Biochemist: The target is the Sen15 domain of a Candida tRNA-splicing endonuclease subunit, and the binder is a nanobody.

Target: MTTPIPFSSSIIDQVKLNLIHYNLWNEVNIHENDGYSYLSGKPREKLINTDNEIKKEWIIPKLLKDSKLSVQEINTWFNKIENDQGEGKRPERLIIGIVNDDGTVVYYFIHDGIVKPRQN

Starting nanobody: EVQLQASGGGLVQAGGSLRLSCAASRSLLDFIAFGWYRQAPGKQRELVASILRNGETKYPDSVKGRFAISRDNAENTVYLQMNSLKPEDTAVYYCNTWDKGYKQFWGQGTQVTVSS

Computed backbone of the complex, before any changes:
């Protein structure tokens, strides 16, 4: 079985659909730069009980097969977003949206400065 | 290639009801999600009802309990039943769908005006 669907644009659109239609997020936008893309969006409710406010979140779409992230790659994403949004606007966390073969999306939080090696 | 035609808007008094229709030019089975959006003057477009391929529906709190999205596969039509309408529901309403390739298609708007 082949995967003939459009690849990079398809997974970011899949995550966008999931955020909007499954999770009812507001202000879901795609950000494109030289060689990379990500999303921003605002949930309608707290994502974690310990959140004290609802704020804009940053989502990195990934295919399941590409879901391993090194510490260096994670730090690079925080730097990219900070550079795009301006000094002093570095997000406290990112969300990795992992797209499965069946089109479902699983989300993980990764916090700035607290990155643990993954053990599978 | 995909045409969506929204209709059913109009003027209604607060507390009243309207049903919007969105007729698709193809079988609804070709799509993975349908949504109704609204846009009031000076505001951003917002999703007010979603129906997924499996029939699951989603609504924001602002309309939950008052709005209901449904579909009729035989008529290739998606509906939005709007009850207990309030002046803040005044907006242009748009239907939208996503095909299996994750392409979006939009209908023309239909005006809903709720007078107090």
């Amino acid at each position: 079985m082949t995967t003939p669907i459009p690849f990079s644009s398809s997974i970011i659109d899949q995550v966008k659909l999931n955020l909007i239609h499954y999770n009812l997020w507001n202000e879901v936008n795609i950000h494109e730069n030289d060689g990379y893309s990500y999303l921003s969006g605002k949930p309608r409710e707290k994502l974690i009980n310990t959140d004290n406010e609802i704020k804009k979140e940053w989502i990195i779409p990934k295919l399941l097969k590409d879901s391993k992230l090194s510490v260096q790659e994670i730090n690079t994403w925080f730097n990219k977003i900070e550079n795009d949004q301006g000094e002093g606007k570095r997000p406290e966390r990112l969300i990795i949206g992992i797209v499965n073969d069946d089109g479902t999306v699983v989300y993980y939080f990764i916090h700035d400065g607290i990155v643990k090696p993954r053990q599978n | 290639e995909v045409q969506l035609q929204a209709s059913g808007g109009g003027l209604v008094q607060a507390g009243g009801s309207l049903r919007l229709s969105c007729a698709a030019s193809r079988s609804l089975l070709d799509f993975i999600a349908f949504g109704w959006y609204r846009q009031a003057p000076g505001k951003q477009r917002e999703l007010v009802a979603s129906i997924l391929r499996n029939g699951e529906t989603k609504y924001p709190d602002s309309v939950k309990g008052r709005f209901a999205i449904s579909r009729d596969n035989a008529e290739n039509t998606v509906y939005l039943q709007m009850n207990s309408l309030k002046p803040e529901d005044t907006a242009v309403y748009y239907c939208n769908t996503w095909d299996k390739g994750y392409k979006q298609f939009w209908g023309q708007g239909t005006q809903v005006t709720v007078s107090s």

Where is the site?

Structural biologist: It spans the target's helical residues S10, D13, Q14, K16, L17, I20, H21 and Y22, and loop residues L24, N26, E27 and R44. Numbering runs sequentially along each chain, not by an antibody scheme. All structures and binding effects here are computed, not measured.

Biochemist: The first mutant combines S50D and Y102L. The nanobody's S50, in CDR2, nestles against target H21, hydrogen-bonding to its ring and backbone. Y102, in CDR3, lies against target D13, Q14 and L17. Would this outcompete the starting design, our incumbent?

Structural biologist: No, plausibly it would lose by a wide margin. No reliable pose emerges, and this pair alone cannot show which mutation is responsible.

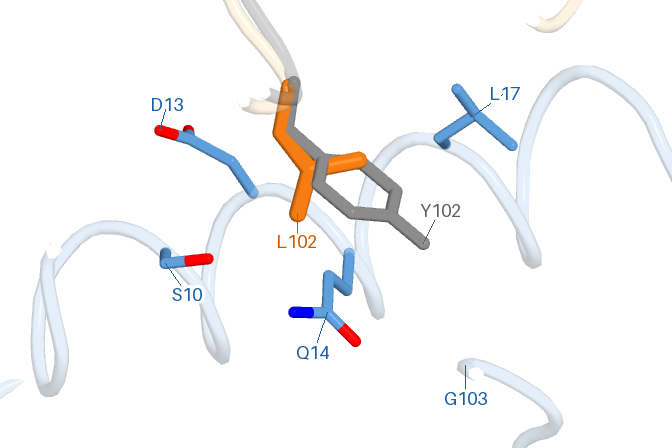
Y102L near target D13, Q14 and L17, with the old side chain gray, the new one orange and target residues blue. Throughout, dashed lines are the polar contacts of just the one model drawn; the discussion ignores those that don't recur across predictions.

Biochemist: Would Y102N alone, replacing that ring on the target helix, likely compromise the hold?

Structural biologist: Yes, likely severely. The binder's placement becomes uncertain. Asparagine is probably too short and polar to cover the same surface.

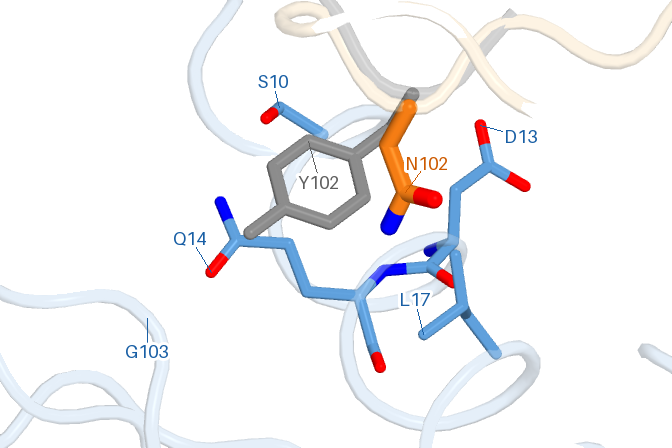
Y102N near target D13, Q14 and L17.

Biochemist: Tell me whether S50D alone, at the contact with target H21, leaves binding better or worse.

Structural biologist: Far worse, by prediction, with no dependable pose. The spot seems suited to serine's small, neutral hydroxyl, and burying a carboxylate there may be costly.

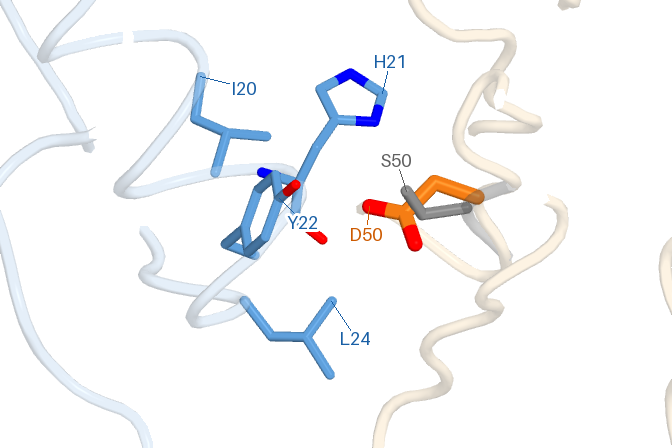
S50D near target I20, H21 and Y22.

Biochemist: The nanobody's K58, in CDR2, rests on target L24. Does K58Q make the association less stable?

Structural biologist: Yes, it is predicted to be less stable, and the pose is unsettled. Lysine's long, flexible chain may fit against the leucine better than a shorter amide.

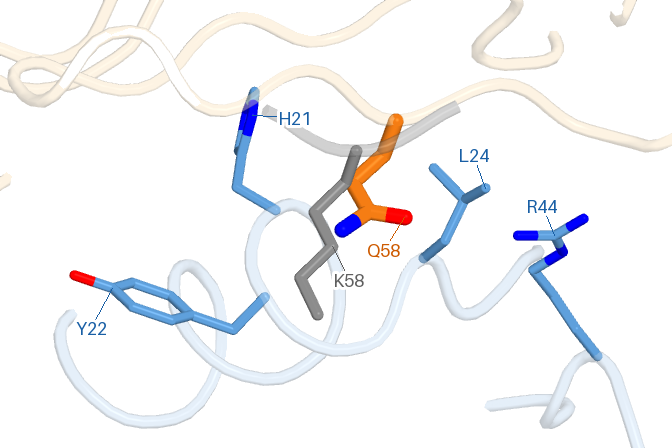
K58Q near target Y22 and L24.

Biochemist: S50H comes with N96S in CDR3. S50 hydrogen-bonds to target H21, which N96 only grazes. Should this mutant bind worse than the incumbent?

Structural biologist: Yes, it should be far worse, and no clear pose appears. A histidine at 50 could crowd the target's H21, though the two effects are inseparable.

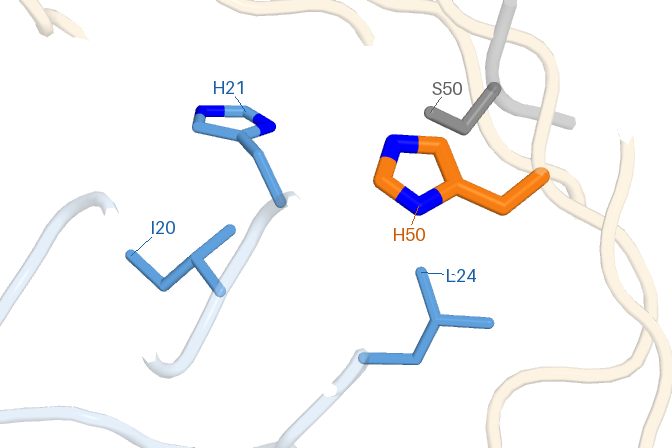
S50H near target I20, H21 and L24.

Biochemist: Would N96W, enlarging that marginal neighbor of target H21, outcompete the incumbent?

Structural biologist: No, plausibly it would lose badly. The binder finds no convincing position. A slight contact need not mean spare room, and the indole may not fit.

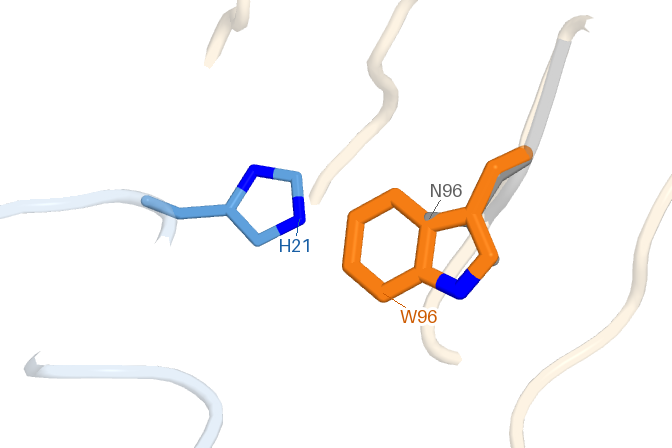
N96W near target H21.

Biochemist: Y102H puts a different ring where tyrosine meets target D13, Q14 and L17. Would it likely compromise the hold?

Structural biologist: Yes, a large loss is predicted, without a trustworthy pose. Taken with asparagine, this suggests the position needs tyrosine's size and hydrophobic face, not just any ring.

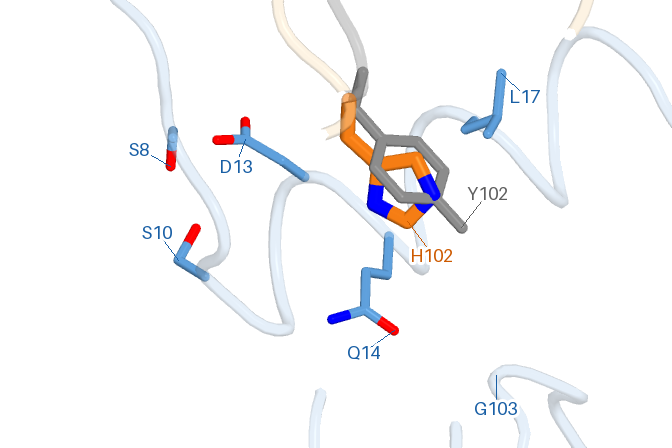
Y102H near target D13, Q14 and L17.

Biochemist: S50A removes the hydroxyl facing target H21, while Y59I replaces a CDR2 residue that brushes target L24. Is binding better or worse?

Structural biologist: Much worse in the prediction, with the docking unresolved. Alanine cannot make serine's side-chain hydrogen bonds, but Y59I may also contribute.

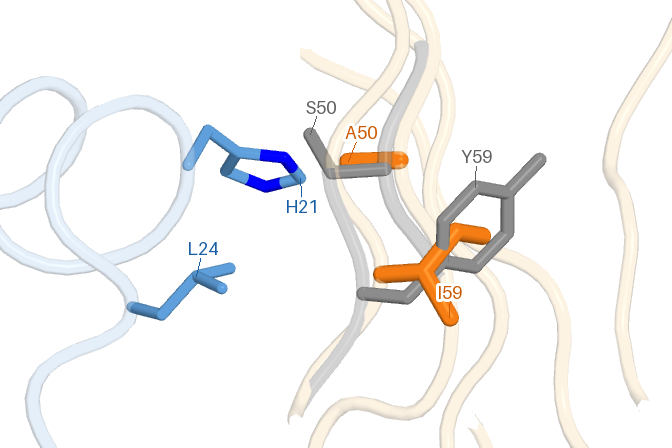
S50A and Y59I near target H21 and L24.

Biochemist: The nanobody's Q104, in CDR3, just reaches target K16. Does Q104E make the association less stable?

Structural biologist: No, it is predicted to become more stable. E104 forms a salt bridge with K16, so the gain probably comes from adding a complementary charge with almost no change in shape. This mutant becomes the incumbent.

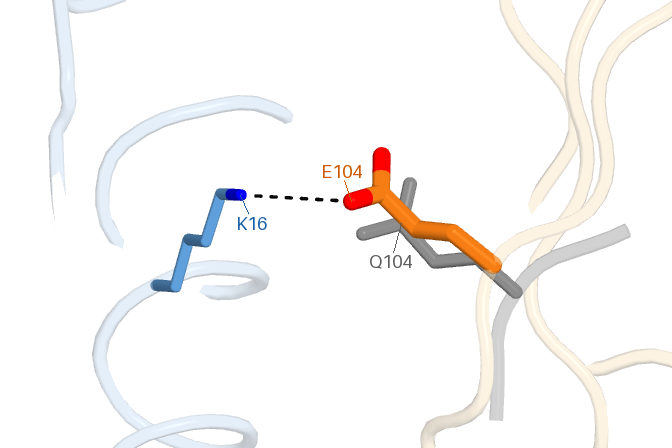
Q104E beside target K16.

Biochemist: F34M and G35P change two CDR1 residues that only skim target H21. Should this mutant bind worse?

Structural biologist: Yes, it should fall far below the incumbent, and its pose is doubtful. Such slight contacts don't explain that. Either mutation might disturb the nanobody's own fold.

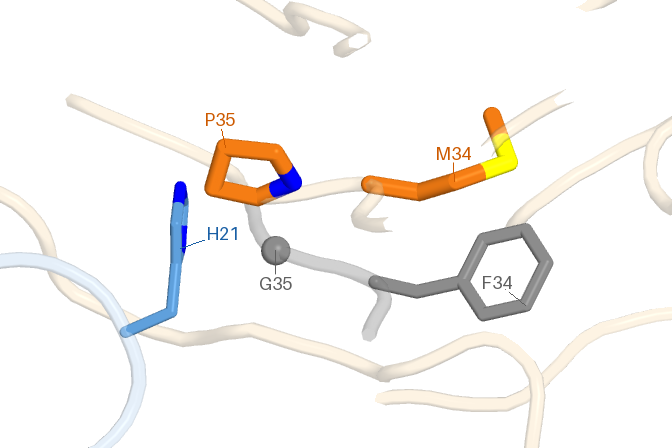
F34M and G35P near target H21.

Biochemist: The nanobody's A33, also in CDR1, sits against target H21. Would A33P outcompete the incumbent?

Structural biologist: Yes, plausibly it would. P33 touches both L17 and H21 on the target, although the nanobody's W98 stops pressing against H21. Proline's ring probably adds nonpolar contact and may steady the loop. A33P is carried forward with Q104E.

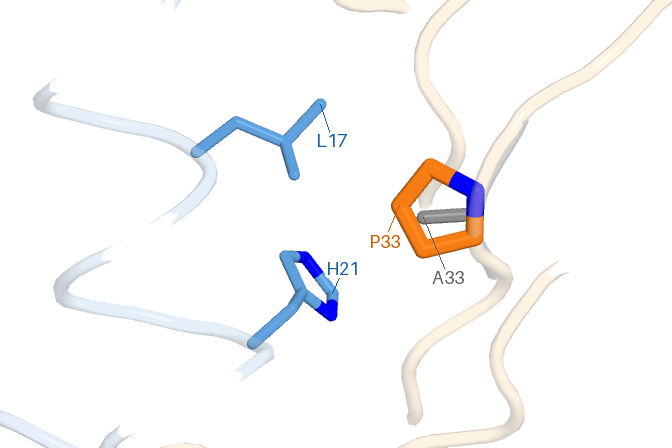
A33P beside target L17 and H21.

Biochemist: In this incumbent, K58 contacts target Y22 and L24 and hydrogen-bonds to Y22's backbone. Would K58Y likely compromise the hold?

Structural biologist: Yes, likely by a lot, and no firm pose remains. Neither glutamine nor tyrosine offers lysine's flexible reach and charged tip, which may explain both losses.

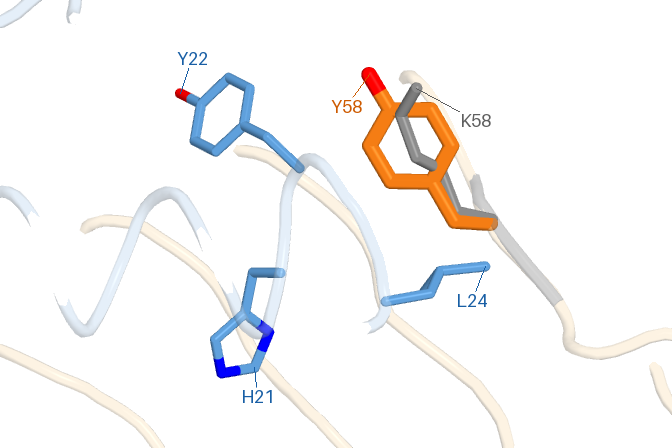
K58Y near target H21, Y22 and L24.

Biochemist: W98, in CDR3, covers target D13, K16 and L17 and hydrogen-bonds to H21. Does W98F leave binding better or worse?

Structural biologist: Far worse, as modelled. F98 touches the target's L17 and H21 but loses D13, K16 and the hydrogen bond. Both the indole's breadth and its NH probably matter.

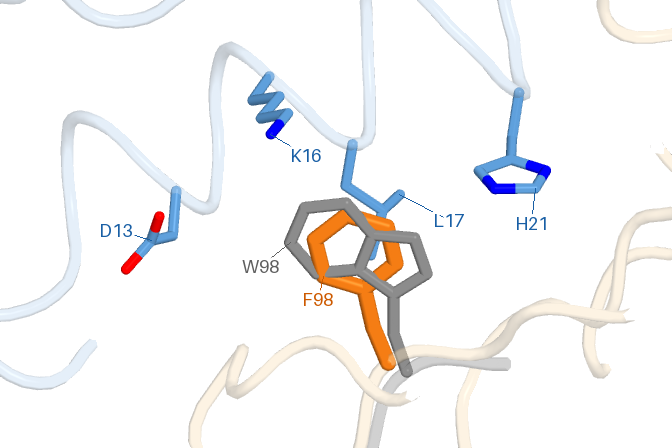
W98F near target D13, K16, L17 and H21.

Biochemist: L29, in CDR1, makes no consistent contact with the target. Does L29S make the association less stable?

Structural biologist: No, predicted stability is about the same, perhaps because serine stays clear of the target too. A salt bridge between framework E46 and target R44 disappears without evident cost. The incumbent stays, keeping L29.

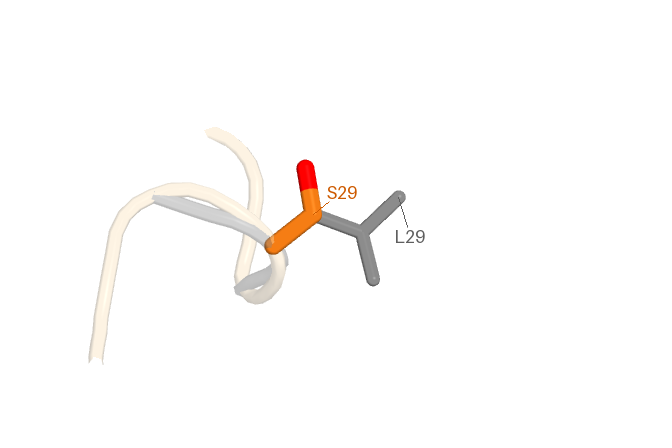
L29S, with no target residue close enough to be drawn.

Biochemist: L52F and R53S come together in CDR2. L52 leans on target H21 and Y22, while R53 has no lasting contact. Should this mutant bind worse?

Structural biologist: No, it should bind better, and it becomes the incumbent. F52 meets the same two residues, S53 stays off the target, and W98 regains its packing against H21. An aromatic ring may suit those two target rings, but neither mutation can take the credit alone.

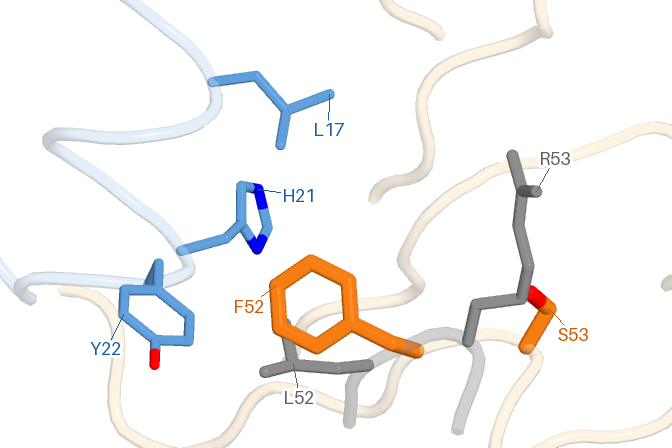
L52F and R53S near target L17, H21 and Y22.

Biochemist: S50 still touches and hydrogen-bonds to target H21. Would S50G outcompete the incumbent?

Structural biologist: No, plausibly it would lose heavily, with no credible pose. Smallness is evidently not enough. Every replacement at 50 gives up the serine hydroxyl, which probably needs to sit just there.

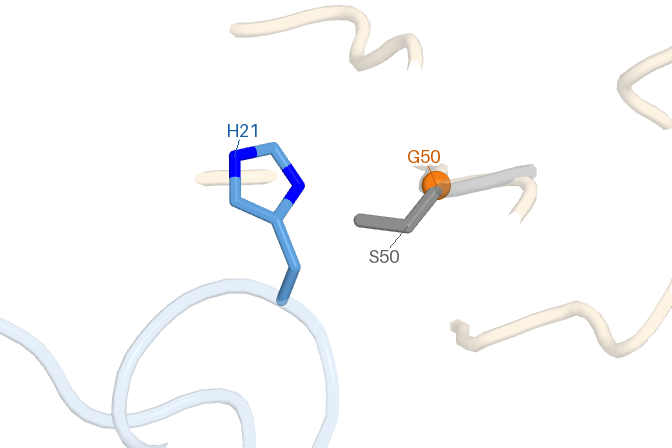
S50G near target H21.

Biochemist: Which design is best overall?

Structural biologist: The one carrying A33P, L52F, R53S and Q104E. It is predicted to bind far better than the start, with a confidently modelled interface.

Final nanobody: EVQLQASGGGLVQAGGSLRLSCAASRSLLDFIPFGWYRQAPGKQRELVASIFSNGETKYPDSVKGRFAISRDNAENTVYLQMNSLKPEDTAVYYCNTWDKGYKEFWGQGTQVTVSS

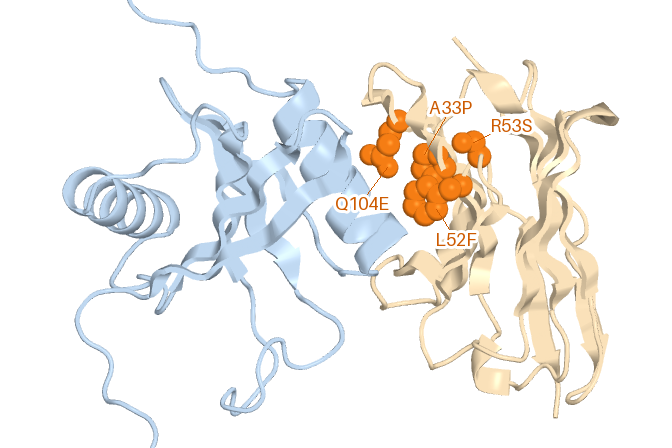
The whole final complex, target pale blue and binder pale orange, with side chains that differ from the start as orange spheres.

Biochemist: So what does this target want from a binder?

Structural biologist: The predictions favor a close fit around the target's H21, with hydrogen bonds from the nanobody's S50, N96 and W98 and packing from P33 and F52, the latter favored only in company with S53. Along the target helix, they favor broad aromatics, tryptophan at 98 and tyrosine at 102, and a glutamate at 104 opposite K16. Lysine at 58 suits the target's Y22 and L24. The nanobody's I32 against L17, and framework Q44, E46, L47 and P60 around the target's I20, E27 and R44, complete the modelled interface, though no mutant probes them.

The predictions argue against replacing S50 or K58, shrinking the rings at 98 or 102, putting bulk at 96, or combining F34M with G35P. They favor keeping those anchors and adding modest contacts beside them.